Q: The target's only cysteine sits in a loop between an aspartate and a proline, beside helices bearing hydrophobic side chains. This is the site on a helix-turn-helix domain protein from Methylophaga, and the binder is a nanobody.

Target sequence: MQKKAKNRAEIIEQLKERMNSFKLTVTHDPLVPEWLAADMLRLKSDVFVEIVLLDDCPLKPIYKSGGRFYRLDDIAEFYETYE

Starting nanobody: QVQLQESGGGLVQAGGSLRLSCAASGGNLRFLNMAWFRQAPGKAREFAAGIEAGGGSTDYEDSVKGRFTISRDNAKNTMYLQMNSLKPEDTAVYYCAARSMFRKGPISDPSSYSYWGKGTQVTVSS

The predicted pose of the binder on its target:
Amino acid sequence: MQKKAKNRAEIIEQLKERMNSFKLTVTHDPLVPEWLAADMLRLKSDVFVEIVLLDDCPLKPIYKSGGRFYRLDDIAEFYETYE
Amino acid sequence: QVQLQESGGGLVQAGGSLRLSCAASGGNLRFLNMAWFRQAPGKAREFAAGIEAGGGSTDYEDSVKGRFTISRDNAKNTMYLQMNSLKPEDTAVYYCAARSMFRKGPISDPSSYSYWGKGTQVTVSS
Repeated sequence: MQKKAKNRAEIIEQLKERMNSFKLTVTHDPLVPEWLAADMLRLKSDVFVEIVLLDDCPLKPIYKSGGRFYRLDDIAEFYETYE
Repeated sequence: QVQLQESGGGLVQAGGSLRLSCAASGGNLRFLNMAWFRQAPGKAREFAAGIEAGGGSTDYEDSVKGRFTISRDNAKNTMYLQMNSLKPEDTAVYYCAARSMFRKGPISDPSSYSYWGKGTQVTVSS
């Protein structure tokens, strides 16, 4: 059974809604903590980290106080490309 | 880093079958594109079969299509090559290879692979 792929804008809006459900501030160009990035991709955290450490992985961590973060746009592109 | 170890090679009569195994360690093969390459004496190494990460699509060299089946067992972190209806021209050293699922380019291109096993000999007698 084929399903129509979500467009980038739909994915971004769903991810912003996910952030709001955890009461995280949604700015323009939001950063997502690693645990939530894994959750958004429906992966356990240890599996997510394993994927991010693979050669050529397009998801690049941003290091901040409190750990590793990811741009929401990068998560959306990853979801769109590899879902 | 990822280490690959082949097993299951040997001597078999034409028309026979063998199953090759490629055990992976130091990485999760679920997230790797993987392939079997083979090299007969005096010939260049050539693609035999490949499987994309995540239980993805398979690809086969024309000369083995319908006879060889590539598969994986994520629980055992092992890839397999089931070889049926073997012919003398299948005689070669068979190599297991892996690359990141994010590596672009044809799965049949040996230069795109970062990790290689040491090979296992398959000899098909008439």

How do they meet?

A: All structures and outcomes here are computed predictions, with no affinity measured. Numbering runs sequentially along each chain, without an antibody scheme. In CDR1, the binder's Phe31 rests against target Val47, Glu50, Ile51 and Leu54, and Asn28 makes a backbone hydrogen bond to Glu50. In CDR3, Ser100 hydrogen-bonds to the backbone of target Asp55, Met101 touches Leu54, and Phe102 nestles among Ile51, Leu54, Asp56, Cys57, Pro58, Phe78 and Tyr82.

Q: What do the binder mutations R30L and G55Y do?

A: They are computed to be strongly unfavorable. Arg30 only grazes target Val47, and Gly55 in CDR2 has no steady contact. The variant cannot be placed reliably, and those sparse contacts do not explain why.

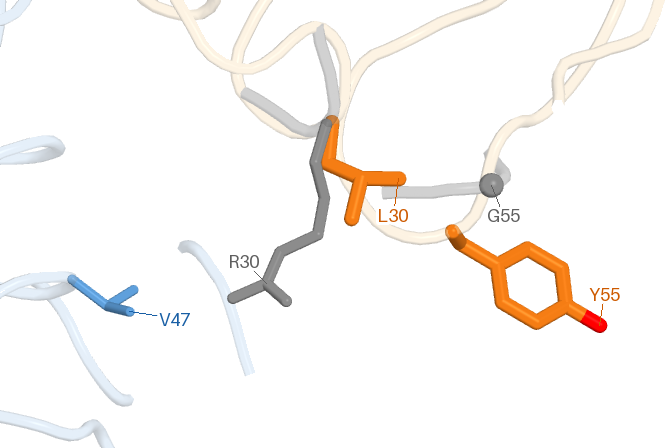
G55Y and R30L overlaid on the earlier pose with target Val47, showing old side chains in gray, new ones in orange and target residues in blue. In every panel, a dashed line is a polar contact in that particular model; the discussion ignores those that don't recur across predictions.

Q: And S100R with S111N, both in CDR3?

A: This step is predicted to be very damaging, leaving the pose uncertain. Ser111 has no lasting contact, but Ser100 bonds to the backbone of target Asp55. A long arginine may not reproduce that close approach.

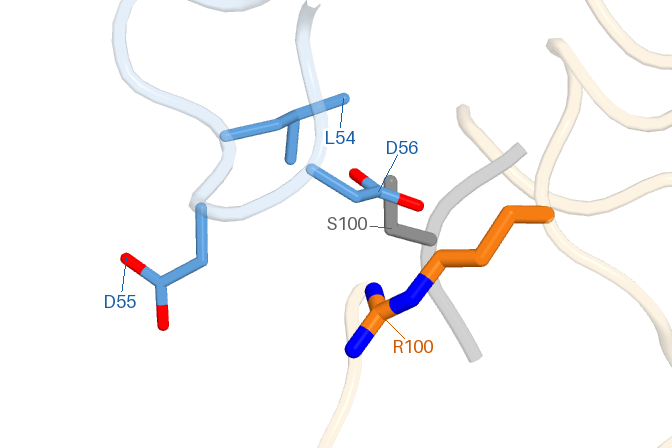
S100R with target Leu54, Asp55 and Asp56.

Q: What about F31D and L32M in CDR1?

A: Expect them to hurt badly. No dependable pose emerges. Leu32 just brushes target Leu54, so the likelier cause is replacing Phe31 with a charge that would face hydrophobic side chains and the like-charged target Glu50.

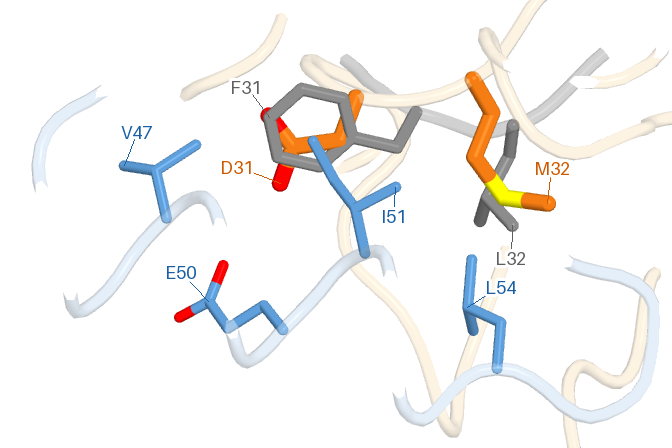
F31D and L32M with target Val47, Glu50, Ile51 and Leu54.

Q: How does R30L fare with F102L?

A: The pair is computed to be unfavorable. Leu30 has no steady contact. Leu102 keeps target Ile51, Cys57, Pro58 and Phe78 but loses Leu54, Asp56 and Tyr82, suggesting it fills the pocket less fully than a ring. The pose shifts and the binder's Ser100 and Met101 disengage, while its Gln1 touches target Leu54 and bonds to the backbone at Leu53 and Asp55.

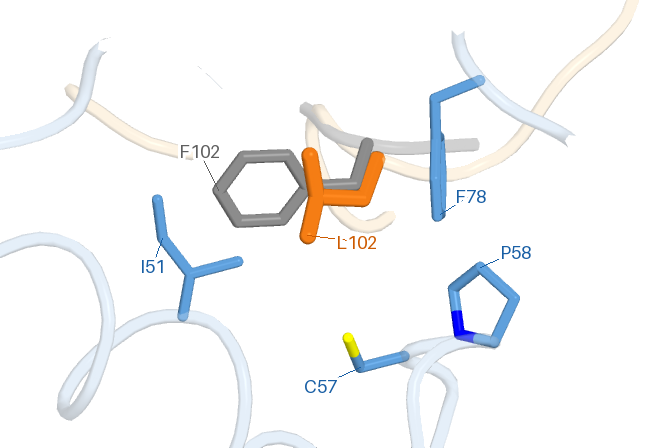
F102L with target Ile51, Cys57, Pro58 and Phe78, the old binder overlaid on the new pose.

Q: Suppose L32M accompanies S100K?

A: That is predicted to be highly damaging, with no trustworthy placement. Leu32 contributes little contact, while lysine removes the hydroxyl of Ser100 beside target Asp55. Either mutation could be responsible.

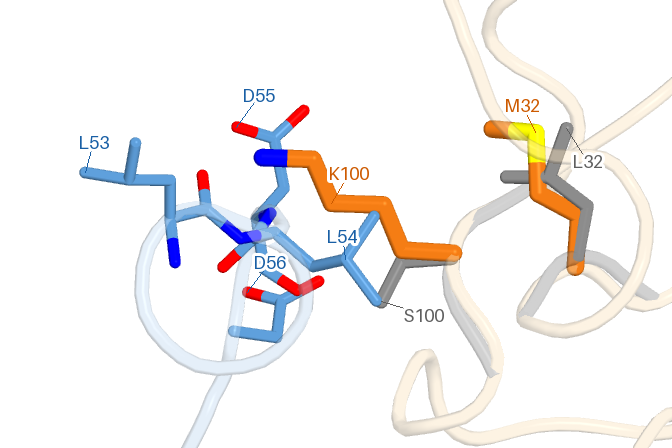
S100K and L32M overlaid on the earlier pose with target Leu53, Leu54, Asp55 and Asp56.

Q: What happens with F31L, L32Q and Y115R?

A: Together they are expected to hurt greatly, and the pose is unresolved. Leu32 and CDR3's Tyr115 only skim target Leu54 and Asp55, respectively. Leucine keeps position 31 hydrophobic but may cover the target helix less well than a broad ring.

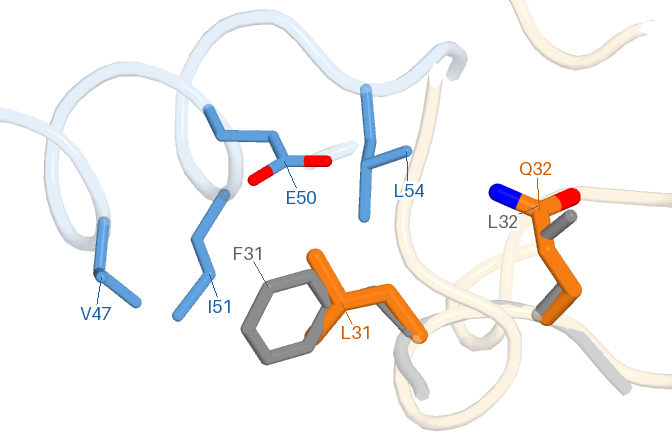
F31L and L32Q with target Val47, Glu50, Ile51 and Leu54.

Q: And R30D, M101T and F102Y?

A: The combination is computed to be very unfavorable and yields no credible pose. Asp30 adds negative charge to a loop facing target Glu50, Thr101 shortens a side chain touching Leu54, and Tyr102 brings a hydroxyl to a largely nonpolar pocket. Their effects cannot be separated.

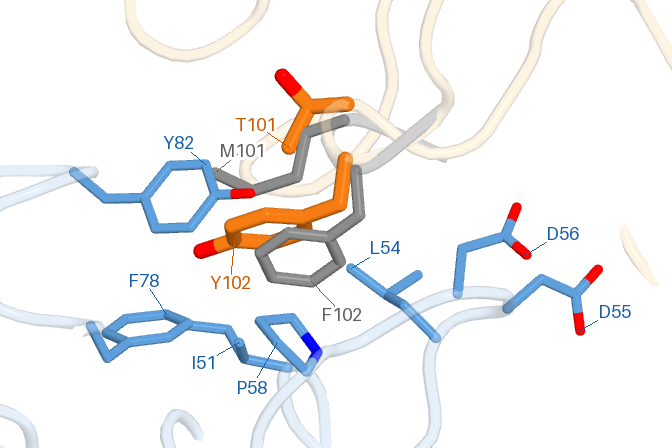
F102Y and M101T overlaid on the earlier pose with target Ile51, Leu54, Asp55, Asp56, Pro58, Phe78 and Tyr82.

Q: What comes of R30L, G54V and G55Y?

A: This step is predicted to be advantageous, and it replaces the starting design as the running best. Two glycines without steady contacts give way to side chains that engage. Val54 meets target Ile51, while Tyr55 lies against Leu43, Tyr82 and Glu83 and hydrogen-bonds to the backbone of Leu41. Leu30 still only grazes Val47. The pose shifts, and the binder's Ser100 leaves target Asp55 to bond with Asp56.

Only G54V separates this variant from the first step, so valine makes the difference in this background, perhaps by anchoring CDR2 where the tyrosine can reach its partners.

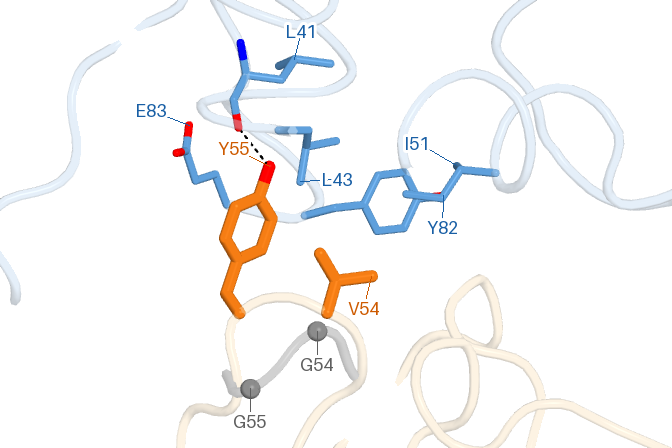
G55Y and G54V with target Leu41, Leu43, Ile51, Tyr82 and Glu83, the old binder overlaid on the new pose.

Q: From there, what about L30I and F102Y?

A: They are expected to hurt severely, and no pose is secure. Position 30 is peripheral and its mutation conservative, so suspicion falls on the new hydroxyl at 102, which may lack room or a partner near target Pro58 and Phe78.

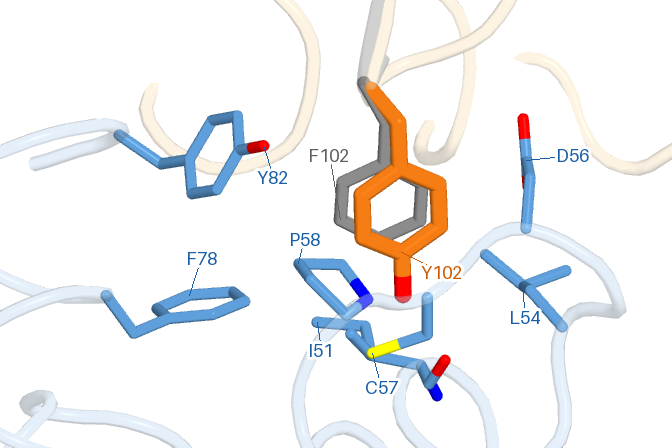
F102Y overlaid on the earlier pose with target Ile51, Leu54, Asp56, Cys57, Pro58, Phe78 and Tyr82.

Q: How do S57K and S100R fare?

A: They are expected to help, and both join the running best. The binder's position 57, in CDR2, has no steady contact before or after. At 100, a hydrogen bond to target Asp56 becomes a salt bridge, the likely source of the gain. S100R fared poorly earlier, but with a different accompanying mutation and while position 100 faced target Asp55, so its value may depend on the pose.

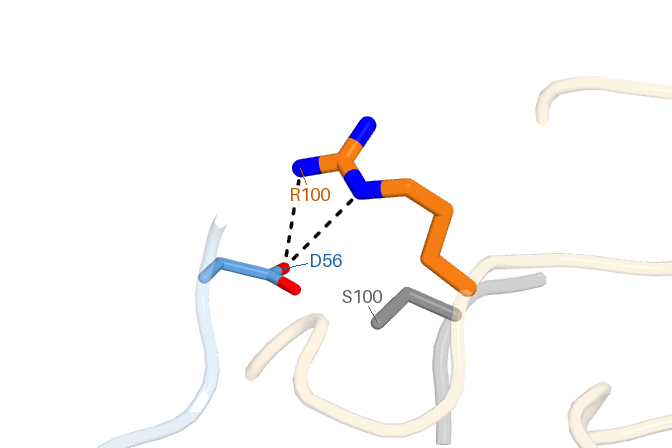
S100R with target Asp56.

Q: What about F31H with F102L?

A: These are predicted to be deeply damaging, and the binder has no reliable placement. Both phenylalanines contact target Ile51 and Leu54. A more polar histidine and a smaller leucine probably weaken that shared hydrophobic cluster.

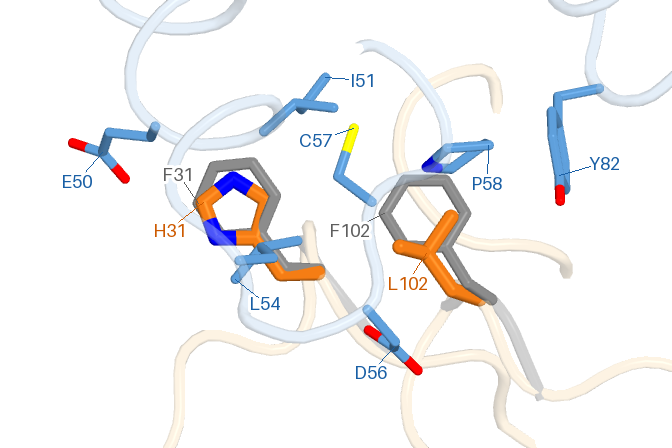
F102L and F31H overlaid on the earlier pose with target Glu50, Ile51, Leu54, Asp56, Cys57, Pro58 and Tyr82.

Q: And R100K with R103F?

A: This pair is computed to be unfavorable. Lys100 forms a salt bridge, but with target Asp55 instead of Asp56. Phe103 brushes Asp56, where Arg103 had no steady contact. The changed partner may matter, as may losing a positive charge near an acidic loop.

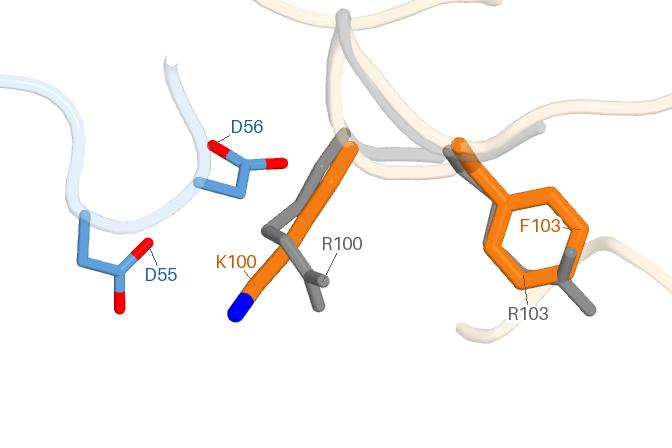
R100K and R103F with target Asp55 and Asp56.

Q: What do F102I and R103N do?

A: The step is expected to hurt considerably, leaving the pose in doubt. Arg103 has no stable contact to lose, so branched isoleucine may be a poor substitute for the flat ring between target Ile51, Pro58 and Tyr82.

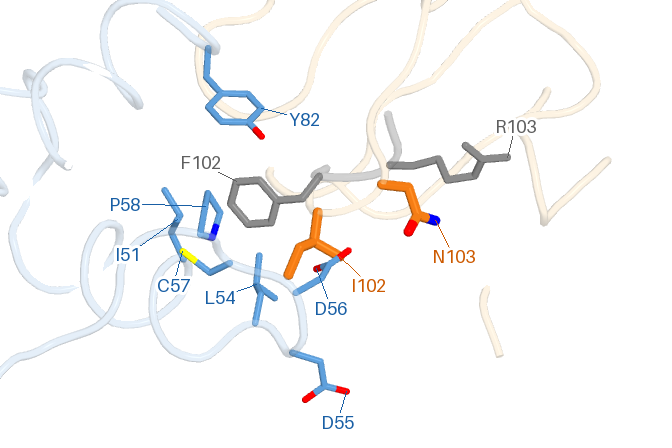
F102I and R103N overlaid on the earlier pose with target Ile51, Leu54, Asp55, Asp56, Cys57, Pro58 and Tyr82.

Q: How about Y55M and F102P?

A: They are computed to be sharply unfavorable, with no convincing pose. Methionine lacks the hydroxyl of Tyr55 for bonding to target Leu41, while proline would underfill the Phe102 pocket and constrain CDR3.

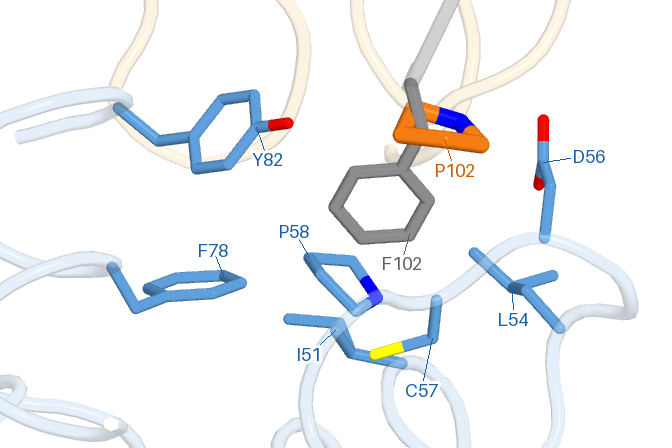
F102P overlaid on the earlier pose with target Ile51, Leu54, Asp56, Cys57, Pro58, Phe78 and Tyr82.

Q: Take Y55D, R100S and F102K. What then?

A: The trio is predicted to be severely damaging, and placement is unreliable. The binder's new Asp55 would sit near target Glu83, Ser100 cannot keep the salt bridge to target Asp56, and Lys102 would bring a charge into the hydrophobic pocket. Any could contribute.

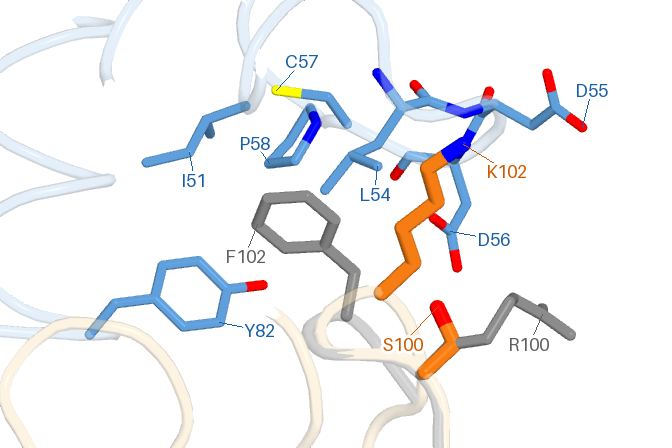
F102K and R100S overlaid on the earlier pose with target Ile51, Leu54, Asp55, Asp56, Cys57, Pro58 and Tyr82.

Q: And E52Y, Y55N and F102V?

A: They are expected to hurt a great deal, with the pose again unsettled. Glu52 in CDR2 only skims target Tyr82. Asn55 and Val102 both shrink rings that lie against that tyrosine, probably sacrificing much of the packing.

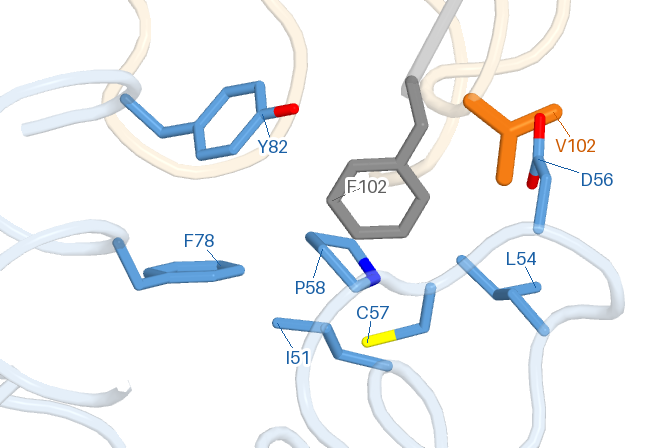
F102V overlaid on the earlier pose with target Ile51, Leu54, Asp56, Cys57, Pro58, Phe78 and Tyr82.

Q: Which design is best overall?

A: The one carrying R30L, G54V, G55Y, S57K and S100R. It is predicted to be far better than the start, though its modelled interface is only moderately confident.

Final nanobody: QVQLQESGGGLVQAGGSLRLSCAASGGNLLFLNMAWFRQAPGKAREFAAGIEAVYGKTDYEDSVKGRFTISRDNAKNTMYLQMNSLKPEDTAVYYCAARRMFRKGPISDPSSYSYWGKGTQVTVSS

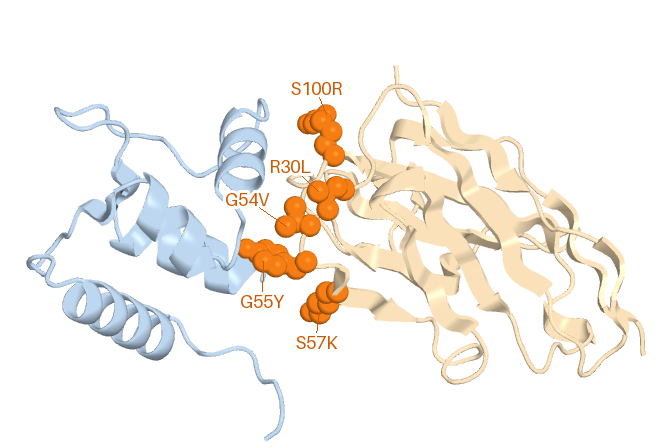
The whole final complex, with the target pale blue, the binder pale orange and side chains that differ from the start as orange spheres.

Q: What does this target want from a binder?

A: The predictions favor phenylalanine at binder position 31, over the helix bearing target Val47 and Ile51, and at 102, in the pocket by Cys57, Pro58, Phe78 and Tyr82. They favor hydrophobic Val54 against target Ile51, together with Tyr55, whose ring and hydroxyl suit Tyr82 and the Leu41 backbone. With that CDR2 in place, they favor Arg100 paired with target Asp56.

They argue against smaller, more polar or charged replacements for either phenylalanine, even tyrosine at 102, and against giving up Tyr55 or introducing it without Val54. Those replacements always came with other mutations, so the individual preferences remain inferences.